Target: the phosphate-specific transport system accessory protein PhoU from Deinococcaceae, possibly one domain of it: MRDQLEHSIQDIKAGFLRMLSINLEQLTLVQKGLITKNFHHLSEHAKKLDMEVDQLEHDLETMCLTAIALHQPVAGDLRFIVLVLKSLTDAERIGDYAVHVATDLEQVAGTITSGFYSDIQPLVSKLTEMMETLAYGFAEKSLRSVKDLQEMDLEVDAFYEQLQRSTLTRIMEDLRMTSSALKLTRLARSFERLGDHMVNISERIYYWITGKAFDKALSQNH
Starting design, an 86-residue minibinder and the first template: MRLRFVLVILRNINDPAAEEFLEELEKSAGDDDAALEKLARFADAQVRKFESSDDDDDDDDDDGDERKTILFRYKVLLAVIRAFLV

Backbone model:
Amino acid sequence: MRDQLEHSIQDIKAGFLRMLSINLEQLTLVQKGLITKNFHHLSEHAKKLDMEVDQLEHDLETMCLTAIALHQPVAGDLRFIVLVLKSLTDAERIGDYAVHVATDLEQVAGTITSGFYSDIQPLVSKLTEMMETLAYGFAEKSLRSVKDLQEMDLEVDAFYEQLQRSTLTRIMEDLRMTSSALKLTRLARSFERLGDHMVNISERIYYWITGKAFDKALSQNH
Amino acid sequence: MRLRFVLVILRNINDPAAEEFLEELEKSAGDDDAALEKLARFADAQVRKFESSDDDDDDDDDDGDERKTILFRYKVLLAVIRAFLV
């Protein structure tokens, strides 16, 4: 009984880590496209990875519900299964937004100035770092990783705000850039949404570790 | 499929030792579990190496920050591999 629950917990843990690893691969795909300025088949690759995320979401939901029905977990084990069950939607959304980003980048390829690439690259780099931090925090039950991810989200917000100001400046310098700038602003919004979903997962990791709900205002004041 | 995800993390480390290990791993024909075991031993060795020299290199220069980033990425790699091997 207890050994079977522990086996189920480890299988669910490995499955969710695989899901987060696909999300990391999706972000790495986007990052590589930006660095090389090669967006050929980018959306096709992102969609293929997102299909894997969708399948894992279904399989992990079944695994979580089966573990609850068969083993009736309590305390920390229940908090873990609930963490994964609730976070499946966030990881699926990360996959969806990665497809949107890849699609938008592919559509604007060749019309983006080098300045917009340099505005977007720090945002993608920070999101990739956030995804790595999230995976580690989950794998190792790291409270430090949760707090670090909250700080990285503030940096994402700052990069997004800087992109908005940079976009206005470019439009004022050359009105022909307005259409491209607006598409890049929409793209940056998708990245900001990606960060929000990672923060949601990190807050559930906090609850799993501590048994207490995460208080963003209290954490940032410490 | 597990190996693919681990190799993404390995490539992101940006350390010459990781690049060299990746080349050695690609030369060896074997199953995914054997490759993951080799990667776990490599990652563990790198974490121990970077942690053992941390006090001597604990200054405020840019090299110290880059070393901390590389150490963390080896820790991410090791954590993910261990979860897959259980």
Everything below about structure and binding was computed; none of it was measured in an assay.

The first candidate carried the substitution A79Y, in helix 4 of the binder. It was predicted to bind more weakly than the template. The original alanine lay against Y136 and E140 of the target, and the model could not place the tyrosine with confidence. The likely reason is size: a small side chain had been replaced by a large aromatic one at a close contact. The starting design remained the template.

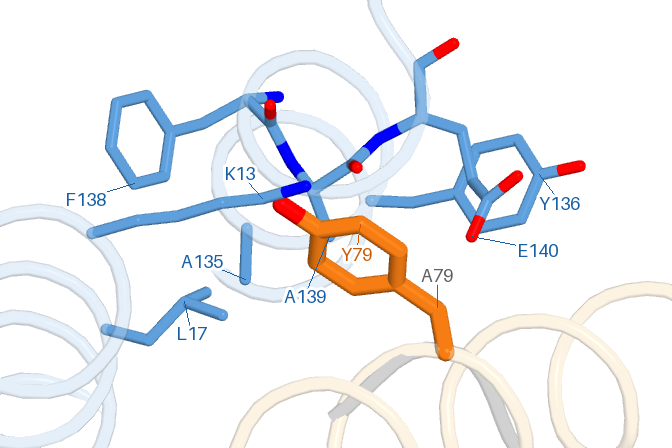
A79Y laid onto the earlier design's pose, near target residues Y136, A139 and E140, with the old side chain in gray, the new one in orange and the target's residues in blue. Here and below, any dashes link polar atoms that lie close in one sampled model; the discussion ignores those that don't recur across predictions.

The next candidate tested K75V, also in helix 4. The substitution was predicted to impair binding. K75 had rested against the target's Y136, a contact that the long carbon chain of a lysine can make while its charged end stays in water. Valine is shorter and uncharged, which may be why no reliable placement emerged for it. The template was kept.

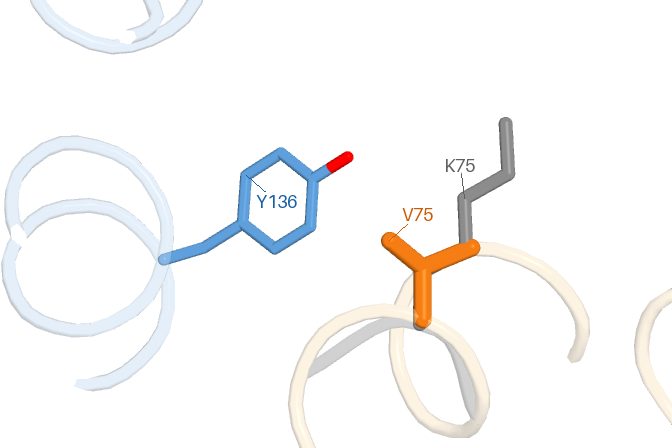
K75V laid onto the earlier design's pose, beside target residue Y136.

A79H returned to the alanine in helix 4 that touches Y136 and E140 of the target. This candidate, too, was expected to have reduced affinity relative to the template. Histidine is smaller than tyrosine but still much bulkier than alanine, and its modelled position was uncertain. Lack of room is again a reasonable inference, and the template did not change.

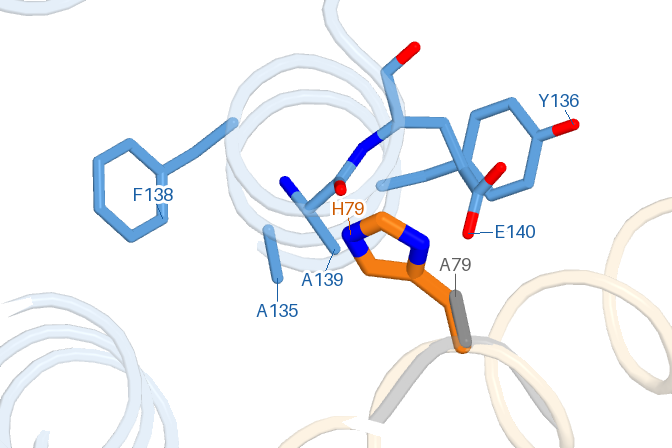
A79H laid onto the earlier design's pose, near target residues Y136, A139 and E140.

R4F changed a residue in helix 1 of the binder, and it was predicted to be damaging. In the template, R4 formed salt bridges with two acidic target residues, E25 and E52. Phenylalanine has no charge to offer either of them, which probably accounts for the loss, although its own pose was not predicted with confidence. R4 was retained.

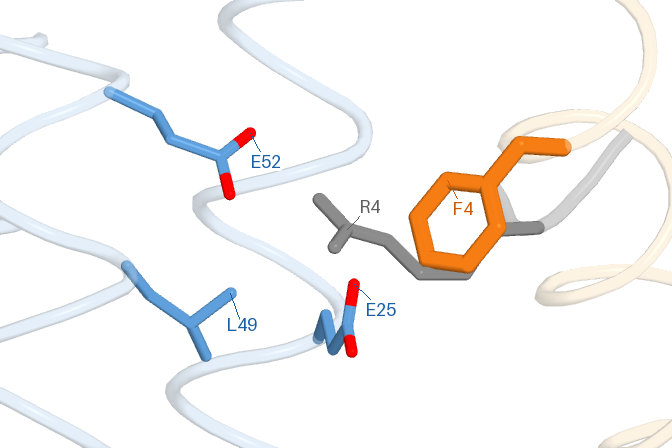
R4F, near target residues E25, L49 and E52.

In helix 4, F72Y added a single hydroxyl group to an aromatic ring. The candidate was predicted to bind more weakly than the template. F72 had been in contact with T133 and Y136 of the target, and the model gave no dependable position for the tyrosine. Since the ring itself was preserved, the added polar group is the likeliest culprit, but this is only an inference. The template still stood.

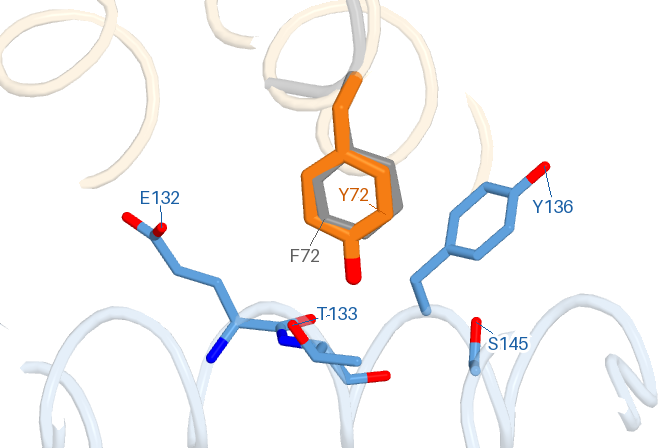
F72Y laid onto the earlier design's pose, near target residues E132, T133 and Y136.

N12R replaced a polar residue in helix 1 with a longer, positively charged one. It was predicted to strengthen binding by a large margin. N12 had made only slight contact with L24, T28 and E132 of the target. The modelled arginine lay against L24 and T128, hydrogen-bonded to T28, Q31 and T128, and formed a salt bridge with E132. Its reach and charge plausibly explain the gain. A close approach between the binder's R2 and the target's R18, both positive, also disappeared from the prediction. This candidate became the new template.

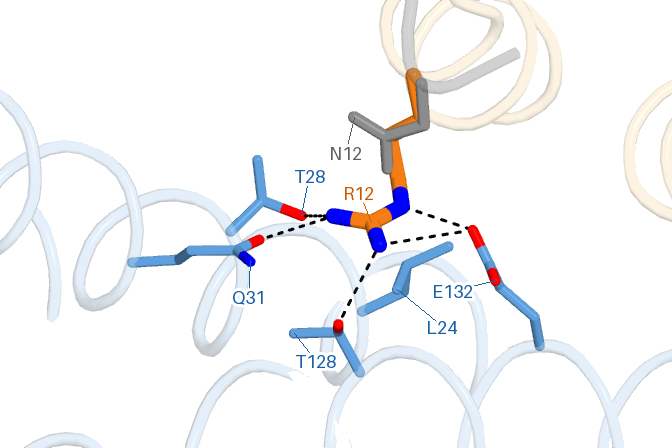
N12R, near target residues L24, T28, Q31, T128 and E132.

K75W, made in the new template, put the largest aromatic side chain at the helix 4 position facing Y136 of the target. It was predicted to be strongly damaging. Tryptophan could in principle stack on a tyrosine, but no trustworthy pose was found. Like valine before it, tryptophan lacks the lysine's charge and flexibility, and that shared loss may be what mattered. The template kept its lysine.

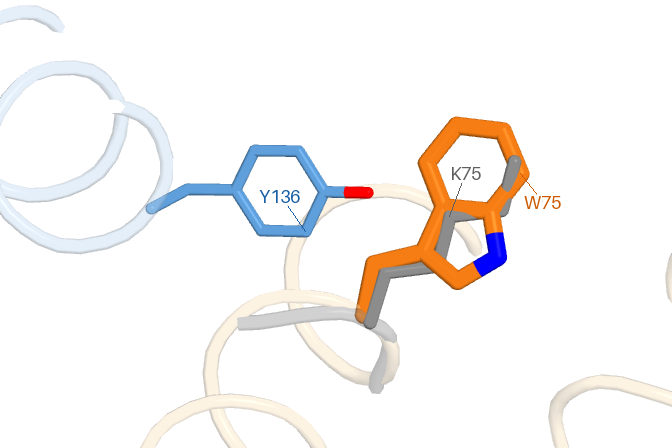
K75W laid onto the earlier design's pose, beside target residue Y136.

V86A trimmed the binder's final residue, which sits in a loop after helix 4. The substitution was predicted to be advantageous. V86 had been packed against Q10 of the target, whereas the alanine made only marginal contact with it. A loss of contact does not explain a better prediction, so the cause remains open. The candidate was carried forward as the template.

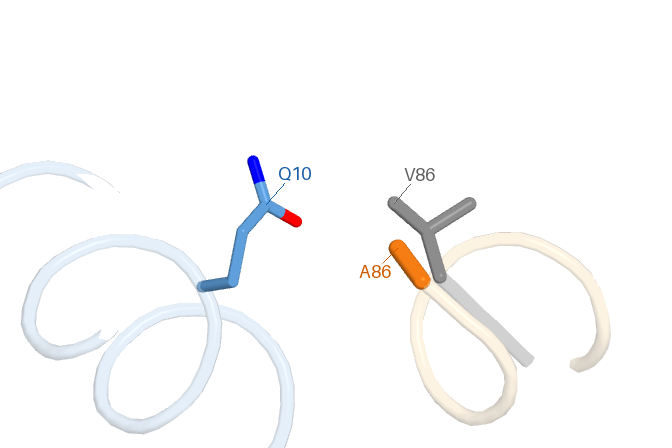
V86A, near target residue Q10.

I9L exchanged one hydrophobic residue in helix 1 for another of the same size but different branching. It was predicted to impair binding. I9 had lightly touched S21 and L24 of the target; the leucine kept only a light contact with L24. The contacts involved were small, so the most that can be inferred is that the shape of the side chain mattered here. Isoleucine stayed in the template.

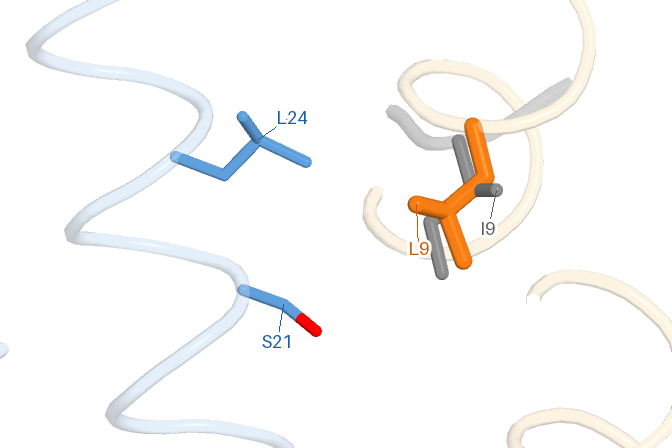
I9L, near target residues S21 and L24.

R12I tested the arginine now present in helix 1. The candidate was predicted to bind much more weakly. In the template, R12 packed against the target's L24, hydrogen-bonded to T28, Q31 and T128, and paired with the negative charge of E132. Isoleucine can supply hydrophobic contact but neither the hydrogen bonds nor the charge, a likely reason for the drop. Its pose was not confidently predicted, and R12 was kept.

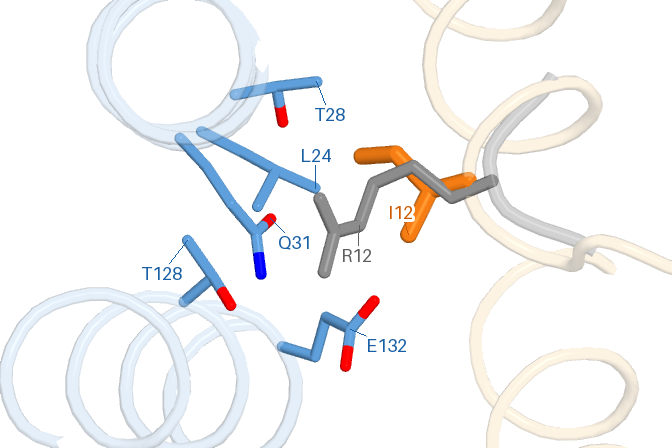
R12I laid onto the earlier design's pose, near target residues L24, T28, Q31, T128 and E132.

I9Q placed a polar side chain at the position where leucine had been tried. Affinity was expected to be greatly reduced. The glutamine did gain contacts of its own, packing on L24 and hydrogen-bonding to T28 of the target. Around it, however, F5 shifted from R18 and I22 to L24, and V8 lost its contact with L24. One new hydrogen bond apparently did not make up for a polar group in a largely hydrophobic setting. The template was unchanged.

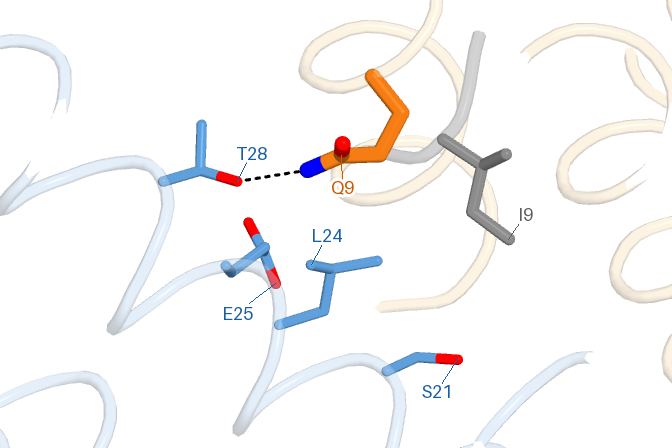
I9Q, near target residues S21, L24, E25 and T28.

R12N restored the starting design's asparagine to helix 1, this time in the current template. It was predicted to weaken binding severely. The asparagine kept a hydrogen bond to T28 of the target but lost those to Q31 and T128, the packing on L24 and the salt bridge with E132. F72 of the binder also lost its contact with E132. A short, neutral side chain probably cannot replace what the arginine provides, so R12 remained.

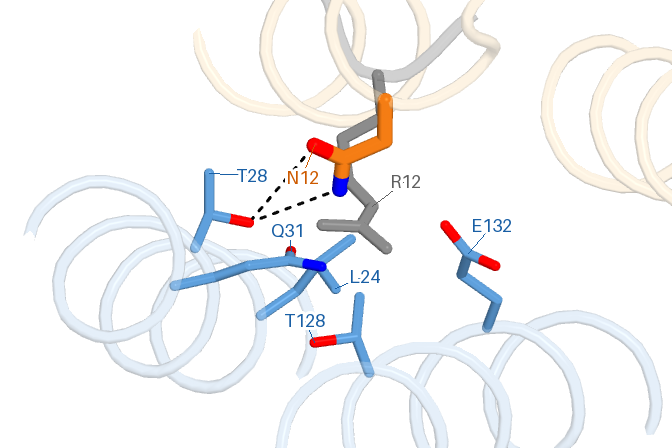
R12N, near target residues L24, T28, Q31, T128 and E132.

F5Y added a hydroxyl to an aromatic residue in helix 1. This candidate was predicted to bind more tightly than the template. F5 had packed on R18 and I22 of the target; Y5 packed on both and on S21 as well, and the backbone at position 5 formed a hydrogen bond to S21. The aromatic contact was thus kept and slightly extended, which may explain the gain. No contact was recorded for the new hydroxyl itself, so its role is unclear. The candidate became the template.

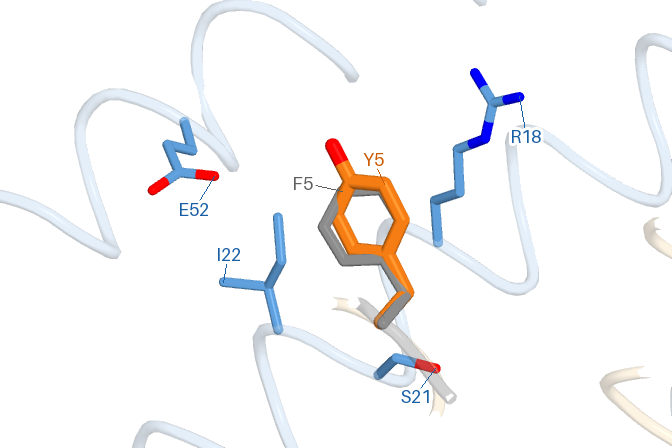
F5Y, near target residues R18, S21, I22 and E52.

A79D introduced a negative charge at the helix 4 alanine that contacts Y136 and E140 of the target. It was predicted to be severely damaging. Aspartate is larger than alanine and shares its charge with the nearby E140, so both crowding and repulsion are plausible. The model offered no firm position for it, and the alanine was retained.

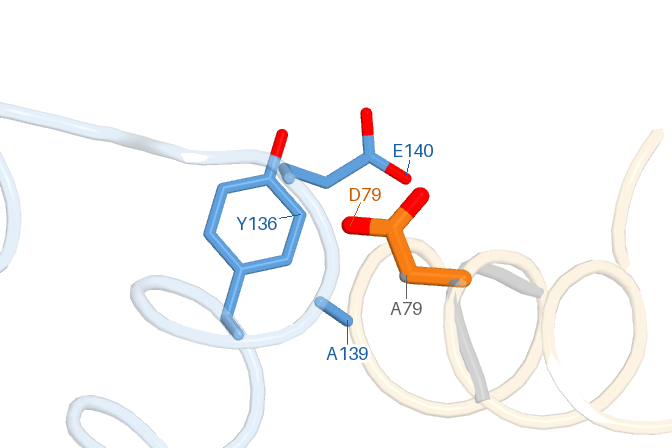
A79D laid onto the earlier design's pose, near target residues Y136, A139 and E140.

D65R reversed a charge near the start of helix 4. The substitution was predicted to be tolerated, with binding about the same as the template's. Neither the aspartate nor the arginine held a lasting contact with the target, which fits the lack of effect. With nothing gained, the template was left as it was.

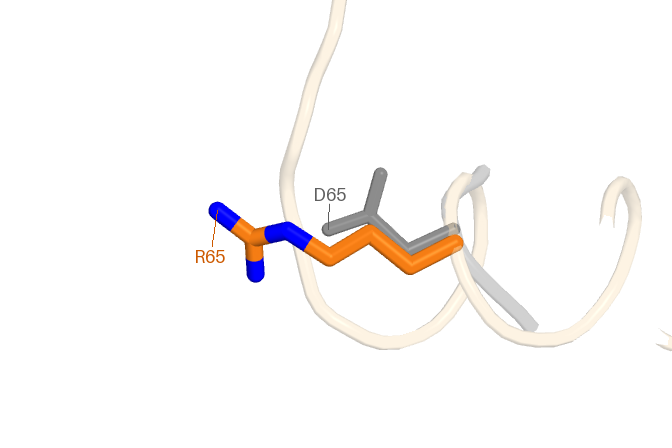
D65R, with no target residue close enough to be drawn.

A79Y was then tried again, now in the improved template. It was predicted to impair binding by a wide margin, a larger drop than it had shown in the starting design. The alanine still sat against Y136 and E140 of the target, and the tyrosine again lacked a confident placement. The same inference about size applies, and A79 stayed.

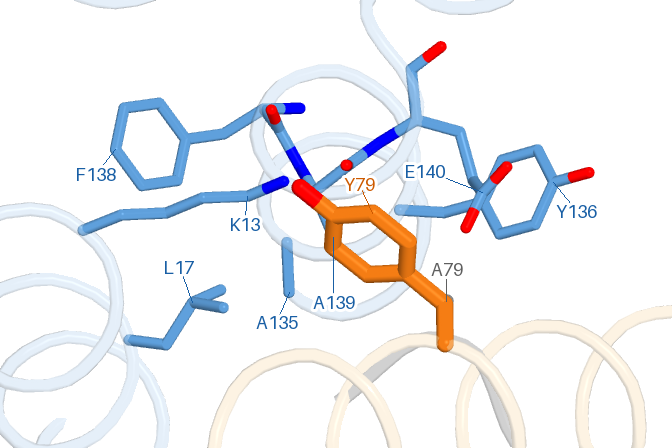
A79Y laid onto the earlier design's pose, near target residues Y136, A139 and E140.

R73N removed a positive charge from helix 4. It was predicted to be highly damaging. R73 had packed against E132 of the target and formed a salt bridge with it. Asparagine is shorter and neutral, so it cannot form that salt bridge, and its pose was unresolved. Losing the charge pair is the probable reason. The arginine was kept.

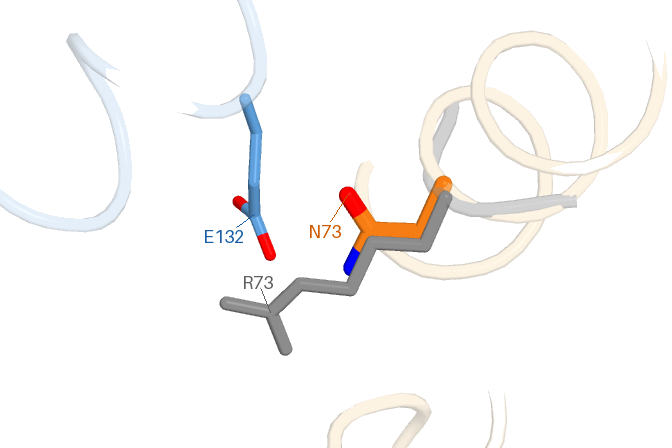
R73N laid onto the earlier design's pose, near target residue E132.

A83T enlarged a small residue near the end of helix 4. It was predicted to be tolerated, leaving binding essentially unchanged. A83 had only grazed K13, A14 and L17 of the target. The threonine packed on all three, its backbone hydrogen-bonded to Q10, and the binder's V80 gained contact with L17. Why these additions brought no predicted benefit is not evident from the contacts. The template was not replaced.

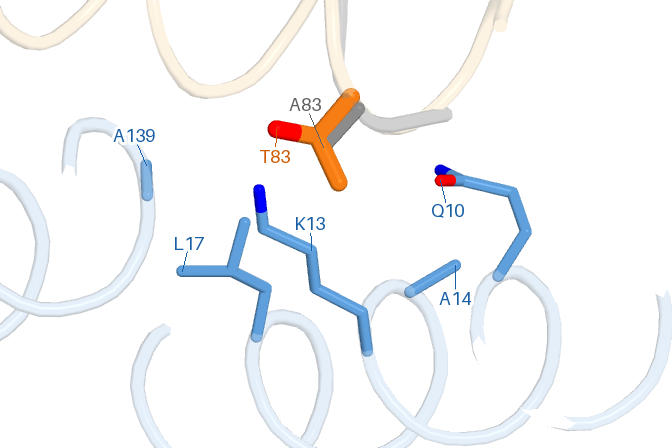
A83T, near target residues Q10, K13, A14 and L17.

The best design overall was therefore the starting sequence with N12R + V86A + F5Y, predicted to bind far more tightly than the original: MRLRYVLVILRRINDPAAEEFLEELEKSAGDDDAALEKLARFADAQVRKFESSDDDDDDDDDDGDERKTILFRYKVLLAVIRAFLA

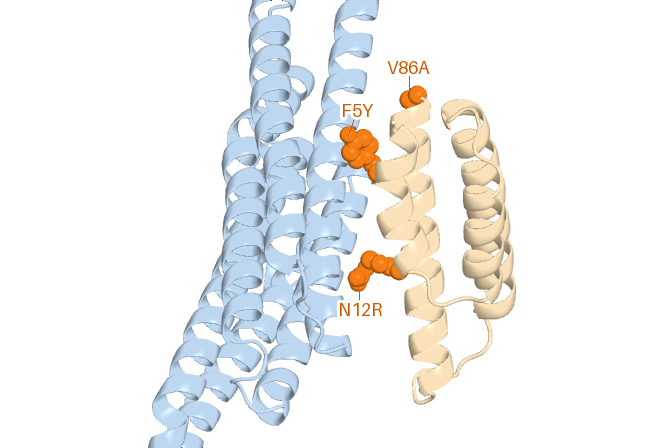
The whole final complex, with the target in pale blue, the binder in pale orange and the side chains that differ from the start as orange spheres.

For this target, the predictions favor a two-helix interface with positive charge set against the target's acidic residues. Position 12 calls for arginine, which reaches E132 as well as L24, T28, Q31 and T128; asparagine and isoleucine both fell well short. Arginine is also favored at position 73, facing E132, and at position 4, facing E25 and E52. Neutral replacements there are best avoided.

Between these charges, the surface favors well-fitted hydrophobic and aromatic side chains. Position 5 should be aromatic, with tyrosine preferred over phenylalanine against R18, S21 and I22. Position 72 showed the opposite preference, for phenylalanine against T133 and Y136, so a hydroxyl that is welcome at one site cannot be assumed to suit another. Isoleucine is favored at position 9 over both leucine and glutamine.

Position 79 should stay small: tyrosine, histidine and aspartate were all predicted to do harm beside Y136 and E140. Position 75 favors lysine against Y136 over either valine or tryptophan. Alanine is preferred to valine at position 86, for reasons the contacts do not show. Positions 65 and 83 appear permissive, and the threonine at 83 is a reminder that added contacts do not guarantee a better prediction. R2, V8, V76 and F84 also touch the target in the final model, but they were never varied, so their importance remains untested.